User: The target is a bacterial MPN domain-containing protein, with this sequence: MALPTLVIRADAETGIRRHGREAYPHECCGALFGRDQLVTEAFALPNATEEGARRRFLVRPVDYRAAERRAIELGEELVGFYHSHPDHPARPSRYDLDHAWPVFAYVIVSVEGGNPVALTSWRLREDRSAFDEEPVAVEPDSEKKTGDGRQETGEA

The starting design is a 66-residue minibinder: MKKPAITYYMDNNGELYEFDTYYDLQMAVIKAYRSGELSKKVKLYLEHKGKLYRGPIKQILPHALR

Predicted starting complex, target first:
Amino acid sequence: MALPTLVIRADAETGIRRHGREAYPHECCGALFGRDQLVTEAFALPNATEEGARRRFLVRPVDYRAAERRAIELGEELVGFYHSHPDHPARPSRYDLDHAWPVFAYVIVSVEGGNPVALTSWRLREDRSAFDEEPVAVEPDSEKKTGDGRQETGEA
Amino acid sequence: MKKPAITYYMDNNGELYEFDTYYDLQMAVIKAYRSGELSKKVKLYLEHKGKLYRGPIKQILPHALR
Repeated sequence: MALPTLVIRADAETGIRRHGREAYPHECCGALFGRDQLVTEAFALPNATEEGARRRFLVRPVDYRAAERRAIELGEELVGFYHSHPDHPARPSRYDLDHAWPVFAYVIVSVEGGNPVALTSWRLREDRSAFDEEPVAVEPDSEKKTGDGRQETGEA
Repeated sequence: MKKPAITYYMDNNGELYEFDTYYDLQMAVIKAYRSGELSKKVKLYLEHKGKLYRGPIKQILPHALR
């Protein structure tokens, strides 16, 4: 089974790993912006999960709205989401399957003992029956043609 | 940008409602649930590039209980 490769710009991939490290031992989550199979920005979101929920994340509607507004500001699209798995493999859970949409990429970063050791990406099948893994490649950030500055912003 | 890349739908009680954002879809589901108007057979969809995809409701309902 050969899904197309998800390409993540280096700054976005670094941001995802840093967020997972900083949130350990809790799950973190966020939105992914870009277009098609390209992720150009990772946008951290608050995780509203109650303390007792194991390996879960919950994003409030207002936080989805903030992500949607940010994508519009950037001229980008919402292409997926990420979350972390503290001390567990970077593989989607049943919870992830029950809460996913088929169109989006779902990136999972495994954070073992506080260290982000693996990063994977998944797509939910159209019939919602299972996730399929897609290959991930990390590419250097390109210089933007817009004159607002170096990639820097991470537009957060 | 007037047309969003993704459009959301709620099919509730035989009526199809359209939303430009996931936020608006979520609020519509929550409101319908709280008012007792959400069908047990409600279906949620996302349209992207002319194709519909069936969506989950489980991520939305916890917010309706608060």

What site does it occupy?

Model: It covers a hydrophobic loop stretch of the target, Trp101 to Phe104, and a helix bearing Pro61, Tyr64 and Glu68, with the charged Glu126 and Arg128 also in reach. The structures and binding effects described here may be plausible, but all are computed rather than measured.

User: What does Y23N+G55W+Q59H do to the binder?

Model: The modelled interaction gets much weaker, so the starting design remains the reference, meaning the best so far. There, binder Tyr23 lies against the target helix, Gln59 hydrogen-bonds to target Tyr64, and Gly55 grazes target Trp101 and Arg128. The mutant cannot be placed reliably. Tryptophan may be too bulky to replace glycine, but any of the mutations could be responsible.

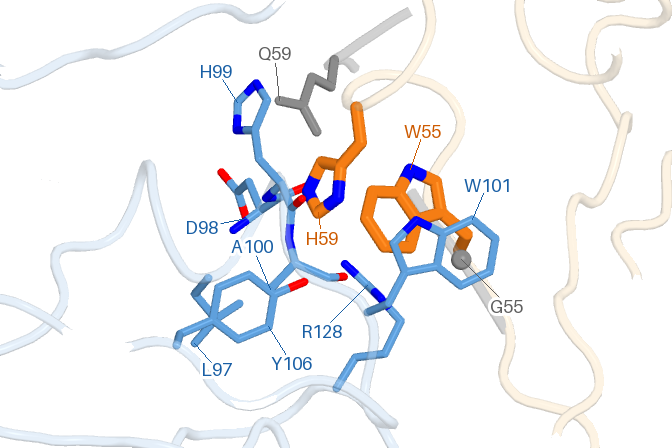
Q59H and G55W are overlaid on the earlier pose near target His99, Trp101 and Arg128, with old side chains gray, new ones orange and target residues blue. Throughout, dashed lines are the polar contacts of just the one model drawn; a bond that most other predictions lack is treated as absent in the text.

User: How about Y53F+R54T+Q59E?

Model: This design is predicted to destabilize the complex. The contacts do not explain why: binder Phe53 keeps tyrosine's partners, Thr54 keeps the backbone hydrogen bond to target Arg128, and Glu59 still bonds to target Tyr64. Partly burying a new charge at position 59 is one possible cost.

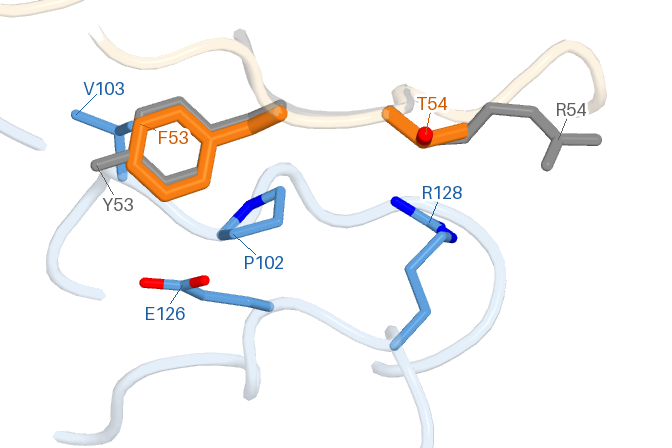
Y53F and R54T appear beside target Pro102, Val103, Glu126 and Arg128.

User: And Q26R+Y45N+G55E?

Model: The modelled interaction becomes far weaker, with no dependable binding geometry. In the reference, Gln26 on the binder's first helix rests on target Pro61 and Tyr64, while binder Tyr45 and Gly55 skim target Trp101. New charges may suit these largely nonpolar surfaces poorly, and losing Tyr45 could unsettle the binder's third strand.

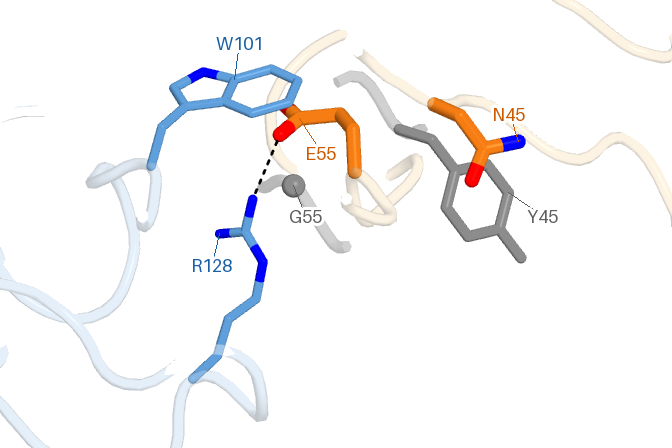
G55E and Y45N are shown with target Trp101 and Arg128.

User: What happens with Y22A+K49Y+G55Y?

Model: It is predicted to destabilize the complex severely, and its placement is uncertain. Alanine lacks the ring that binder Tyr22 sets against target Tyr64 and Trp101, and tyrosine cannot reproduce the salt bridge from binder Lys49 to target Asp36. A large residue also replaces binder Gly55 again, so the causes cannot be separated.

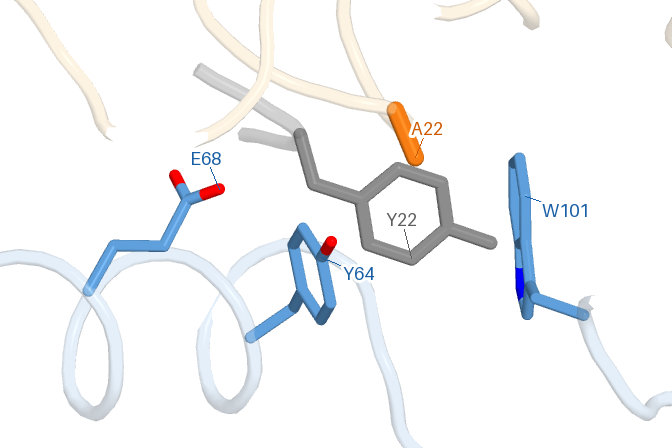
Y22A is shown with target Tyr64, Glu68 and Trp101.

User: What about I6V+Q26E+M27I?

Model: The modelled interaction gets weaker. Shortening binder loop residue Ile6 loses target Phe104, Glu26 keeps target Pro61 but loses Tyr64, and Ile27 gives up methionine's faint touch on that proline. Binder Pro56 and His63 lose some packing too, suggesting a generally looser fit.

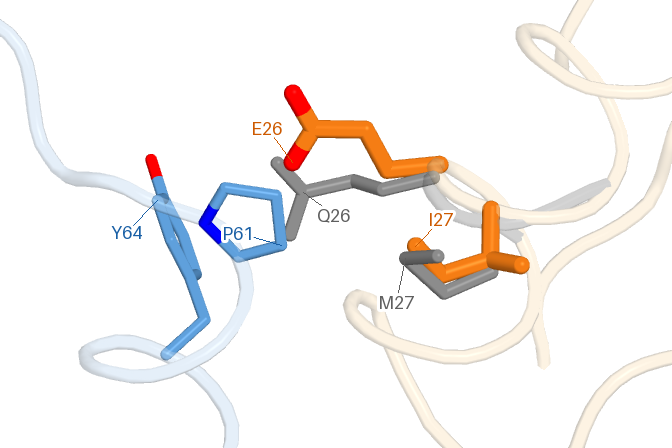
Q26E and M27I appear near target Pro61 and Tyr64.

User: How does A5I+Y23Q+L46F fare?

Model: Strong destabilization of the complex is predicted, and no trustworthy arrangement emerges. In the reference, binder Ala5 meets target Glu77, Tyr23 covers the target helix, and Leu46, on the third strand, nestles against target Trp101, Val103 and Phe104. Phenylalanine might overfill that space, though removing the ring at position 23 could matter as much.

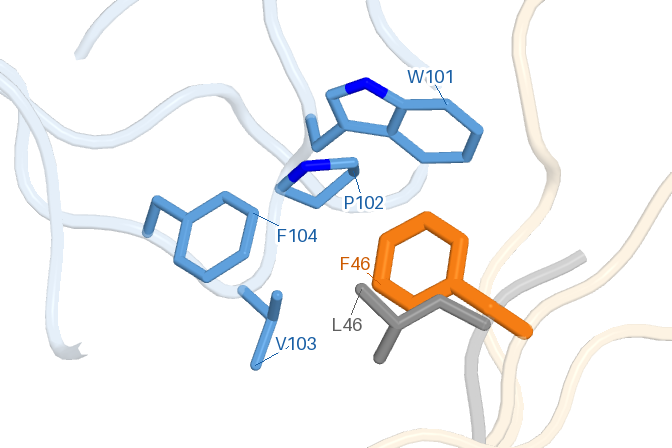
L46F is shown against target Trp101, Pro102, Val103 and Phe104.

User: What does Q26M do?

Model: This mutation is predicted to stabilize the complex, and the design becomes the reference. Binder Met26 contacts target Pro61 and Tyr64 as glutamine does, and neighboring Met27 now settles onto that proline. Methionine offers similar reach without a polar amide, which probably suits those rings better. That reading also fits the poorer designs with arginine or glutamate here.

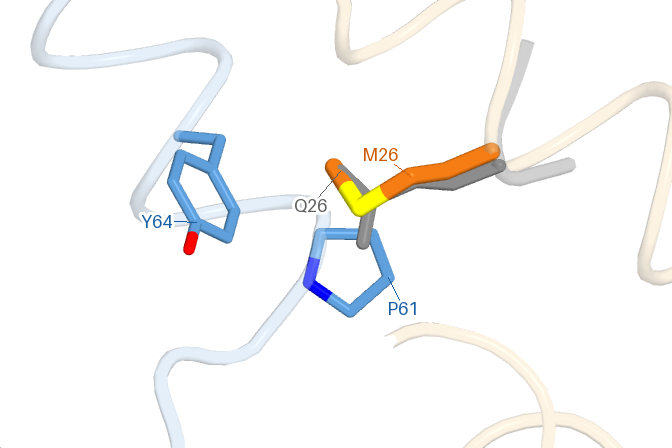
Q26M appears beside target Pro61 and Tyr64.

User: And A5Q+L44A+R54Y?

Model: The modelled interaction is weaker than in the Q26M reference. Binder Gln5 gains a hydrogen bond to target Glu77, but Ala44 loses leucine's light contact with target Trp101. Binder Tyr54 keeps the backbone bond to target Arg128 without arginine's packing, and Met27 slips off target Pro61. The lost packing may outweigh the new bond.

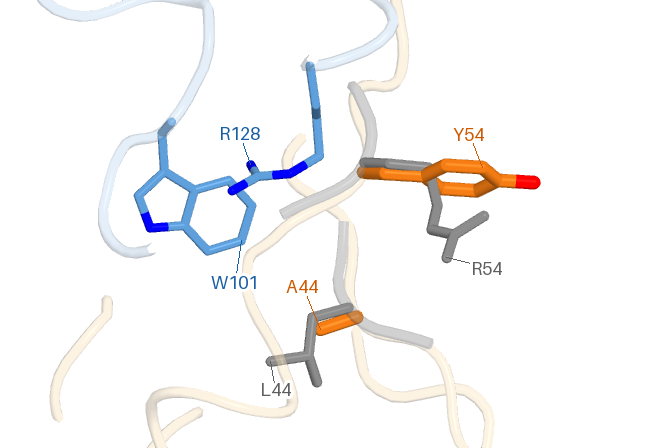
R54Y and L44A are shown with target Trp101 and Arg128.

User: What about Y22F?

Model: Predicted stability is about the same, so the reference stands. On the binder's first helix, Phe22 still lies against target Tyr64 and Trp101 and keeps the backbone hydrogen bond to Glu68. Tyrosine's hydrogen bond to target Trp101 disappears, suggesting that the hydroxyl is dispensable.

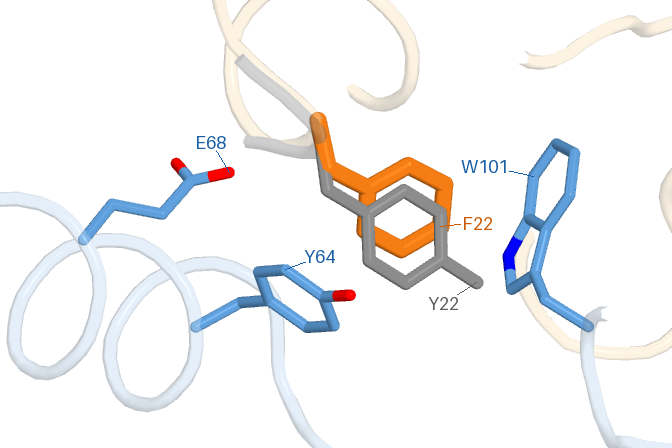
Y22F appears among target Tyr64, Glu68 and Trp101.

User: How does K58E fare?

Model: The modelled interaction hardly changes, and the mutation is not kept. Lys58, on the binder's second helix, only brushes target His99 in the reference, whereas glutamate rests against it. Tolerance of a charge reversal suggests that this position contributes little.

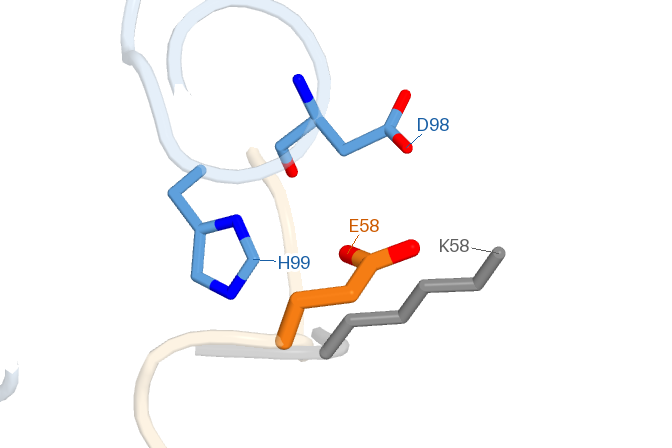
K58E is shown with target Asp98 and His99.

User: What happens with G55Y+Q59D+P62N?

Model: The modelled interaction gets much weaker, leaving no reliable bound structure. Aspartate may be too short for the hydrogen bond that binder Gln59 makes to target Tyr64. Replacing binder Pro62, which grazes target Leu58, could alter the second helix. Crowding at position 55 is again plausible, though not isolated.

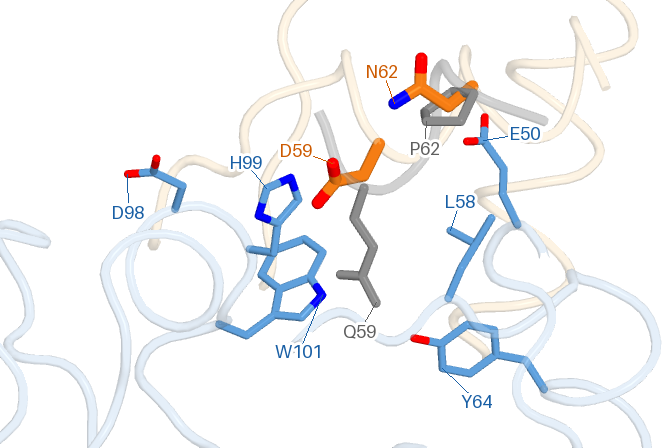
Q59D and P62N appear with target residues including Leu58, Tyr64 and His99.

User: And Y53L?

Model: It is predicted to leave stability essentially unchanged, so tyrosine stays. On the binder's fourth strand, Leu53 retains target Pro102 and Glu126 but loses Val103, while binder Leu46 loses target Phe104. Those particular contacts appear expendable.

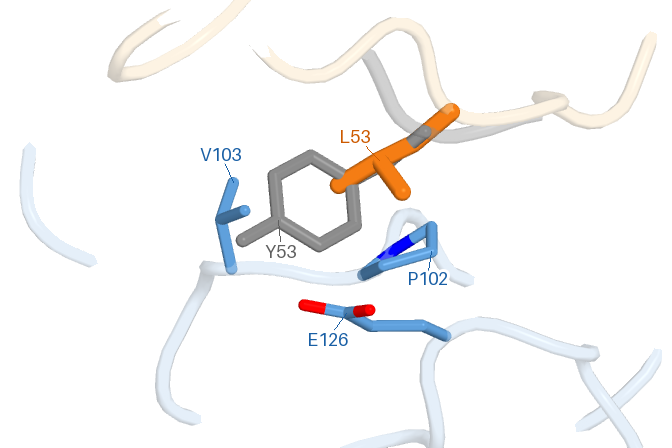
Y53L is shown beside target Pro102, Val103 and Glu126.

User: What does T21S+Q59P+H63F do?

Model: The modelled interaction gets stronger, and all three mutations join Q26M in the reference. On the binder's second helix, Phe63 gives up histidine's hydrogen bond to the backbone of target Val59 but packs against that residue and Ala48, as well as Leu58, Arg60 and Pro61. Binder Pro59 keeps target His99 while losing the bond to Tyr64, and Ser21 draws back from target Glu68. Broader nonpolar packing by phenylalanine is a plausible explanation, but its share is not isolated.

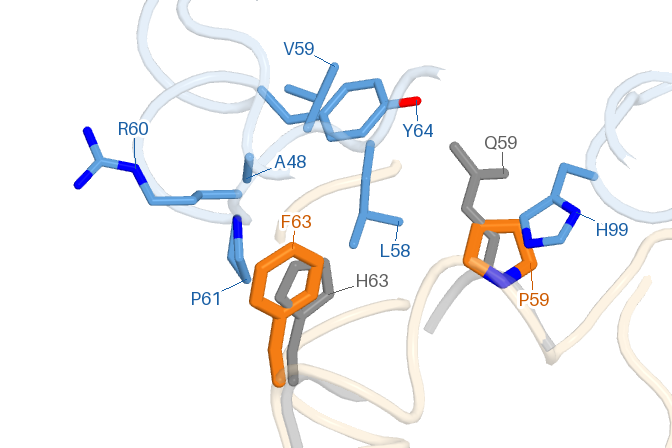
H63F and Q59P appear with target Ala48, Leu58 to Pro61, Tyr64 and His99.

User: How about Y23Q+Y53G+F63N?

Model: This design is predicted to destabilize the complex greatly, and it has no convincing docked position. It removes binder Tyr23 from target Pro61 and Arg65, Tyr53 from target Pro102, Val103 and Glu126, and Phe63 from the patch around target Leu58. Amides and glycine probably cannot replace so much aromatic surface.

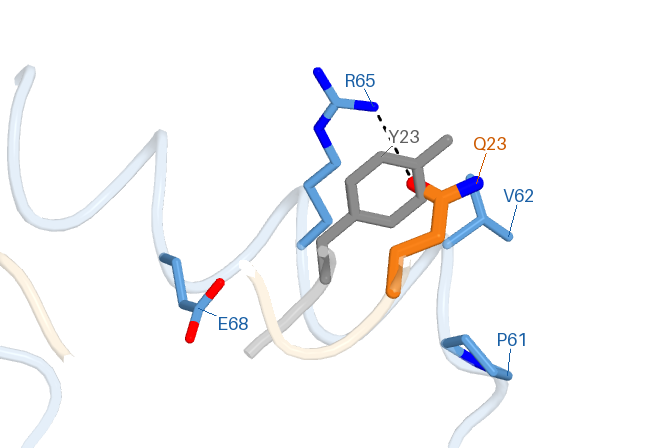
Y23Q is shown with target Pro61, Val62, Arg65 and Glu68.

User: What about K31E?

Model: The modelled interaction stays about level, and the reference is unchanged. Neither lysine nor glutamate at this position on the binder's first helix makes lasting contact with the target, which likely explains the indifference.

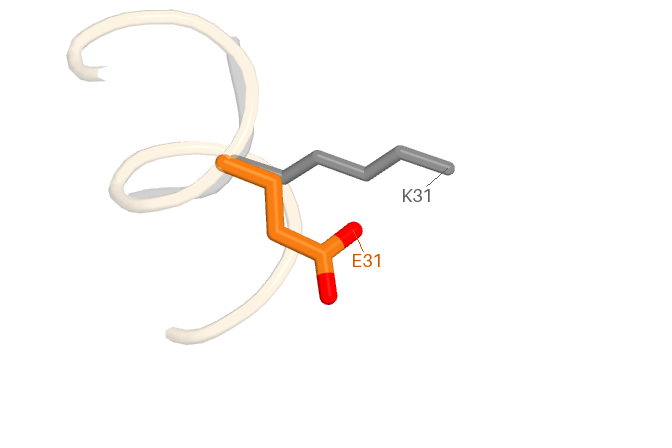
K31E is shown with no target residue close enough to draw.

User: How does Y22F+R54P+G55A fare?

Model: Together these are predicted to stabilize the complex, and they enter the reference. Binder Phe22 keeps target Tyr64 and Trp101 and adds packing against Glu68, Leu78, Phe81 and Phe104. Binder Pro54 still leans on target Arg128 but, lacking an amide hydrogen, loses the backbone bond. Binder Ala55 and Pro59 now press on target Trp101, while binder Ala5 and Tyr8 lose their contacts.

Since Y22F alone is neutral in an earlier reference, the combination may reseat the binder. Alanine plausibly fits at position 55 where larger side chains do not.

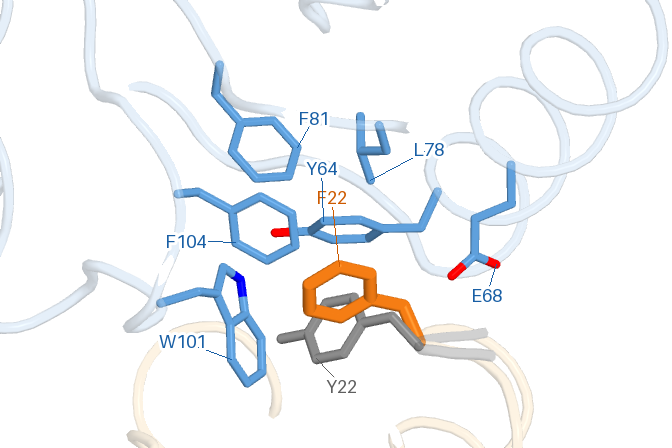
Y22F appears among target Tyr64, Glu68, Leu78, Phe81, Trp101 and Phe104.

User: And K51R+P54D+F63L?

Model: The modelled interaction gets far weaker. Binder Arg51 preserves the salt bridge to target Glu126, but Asp54 only skims target Pro102 and Arg128. Binder Leu63 holds target Leu58 and Pro61 while losing Ala48, Val59 and Arg60. Binder Phe22 also loses some packing as the contacts of Ala5 and Tyr8 return, suggesting a slide toward the earlier seating.

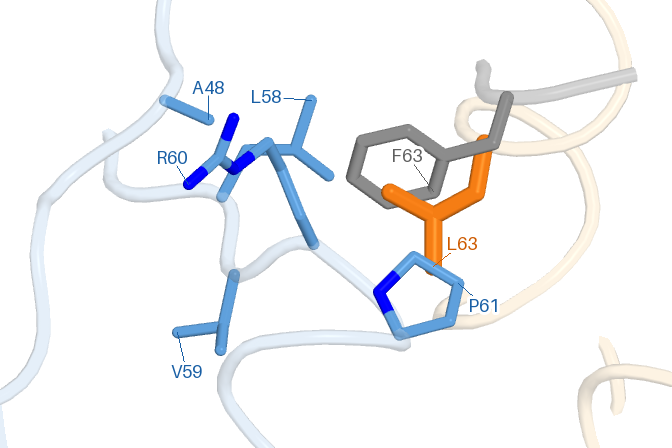
F63L is shown with target Ala48 and Leu58 to Pro61.

User: Which design is best overall?

Model: It is T21S+Y22F+Q26M+R54P+G55A+Q59P+H63F, whose modelled interaction is far stronger than the starting design's, with a confidently predicted interface. Its sequence is: MKKPAITYYMDNNGELYEFDSFYDLMMAVIKAYRSGELSKKVKLYLEHKGKLYPAPIKPILPFALR

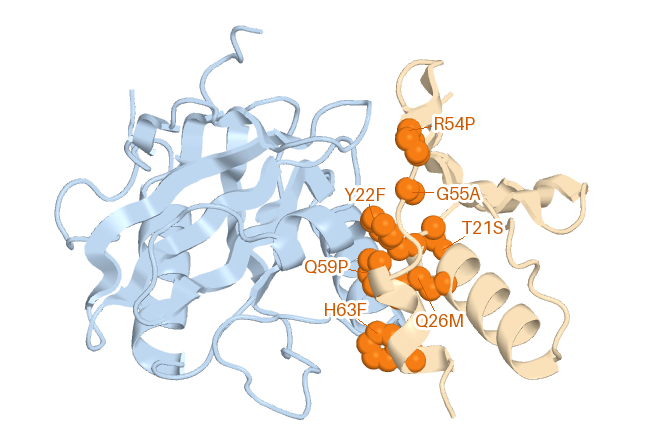
The whole final complex shows the target in pale blue, the binder in pale orange and the side chains that differ from the start as orange spheres.

User: What does this target want from a binder?

Model: The predictions favor close nonpolar packing around target Trp101, Tyr64 and Pro61. On the binder's first helix, that means aromatic rings at 22 and 23 and methionine at 26, the only gain traced to a single mutation. Elsewhere they favor phenylalanine at 63 for the patch around target Leu58, proline at 54 against target Arg128, and binder Leu46, Ala55, Pro56 and Pro59 around target Trp101. Binder position 53 accepts tyrosine or leucine, a positive residue at 51 pairs with target Glu126, and positions 31 and 58 tolerate charge reversal.

The predictions disfavor designs with large side chains at binder position 55, charges at 26 or 59, or smaller replacements for the rings at 22, 23 and 63, though each of these warnings rests on combined mutations.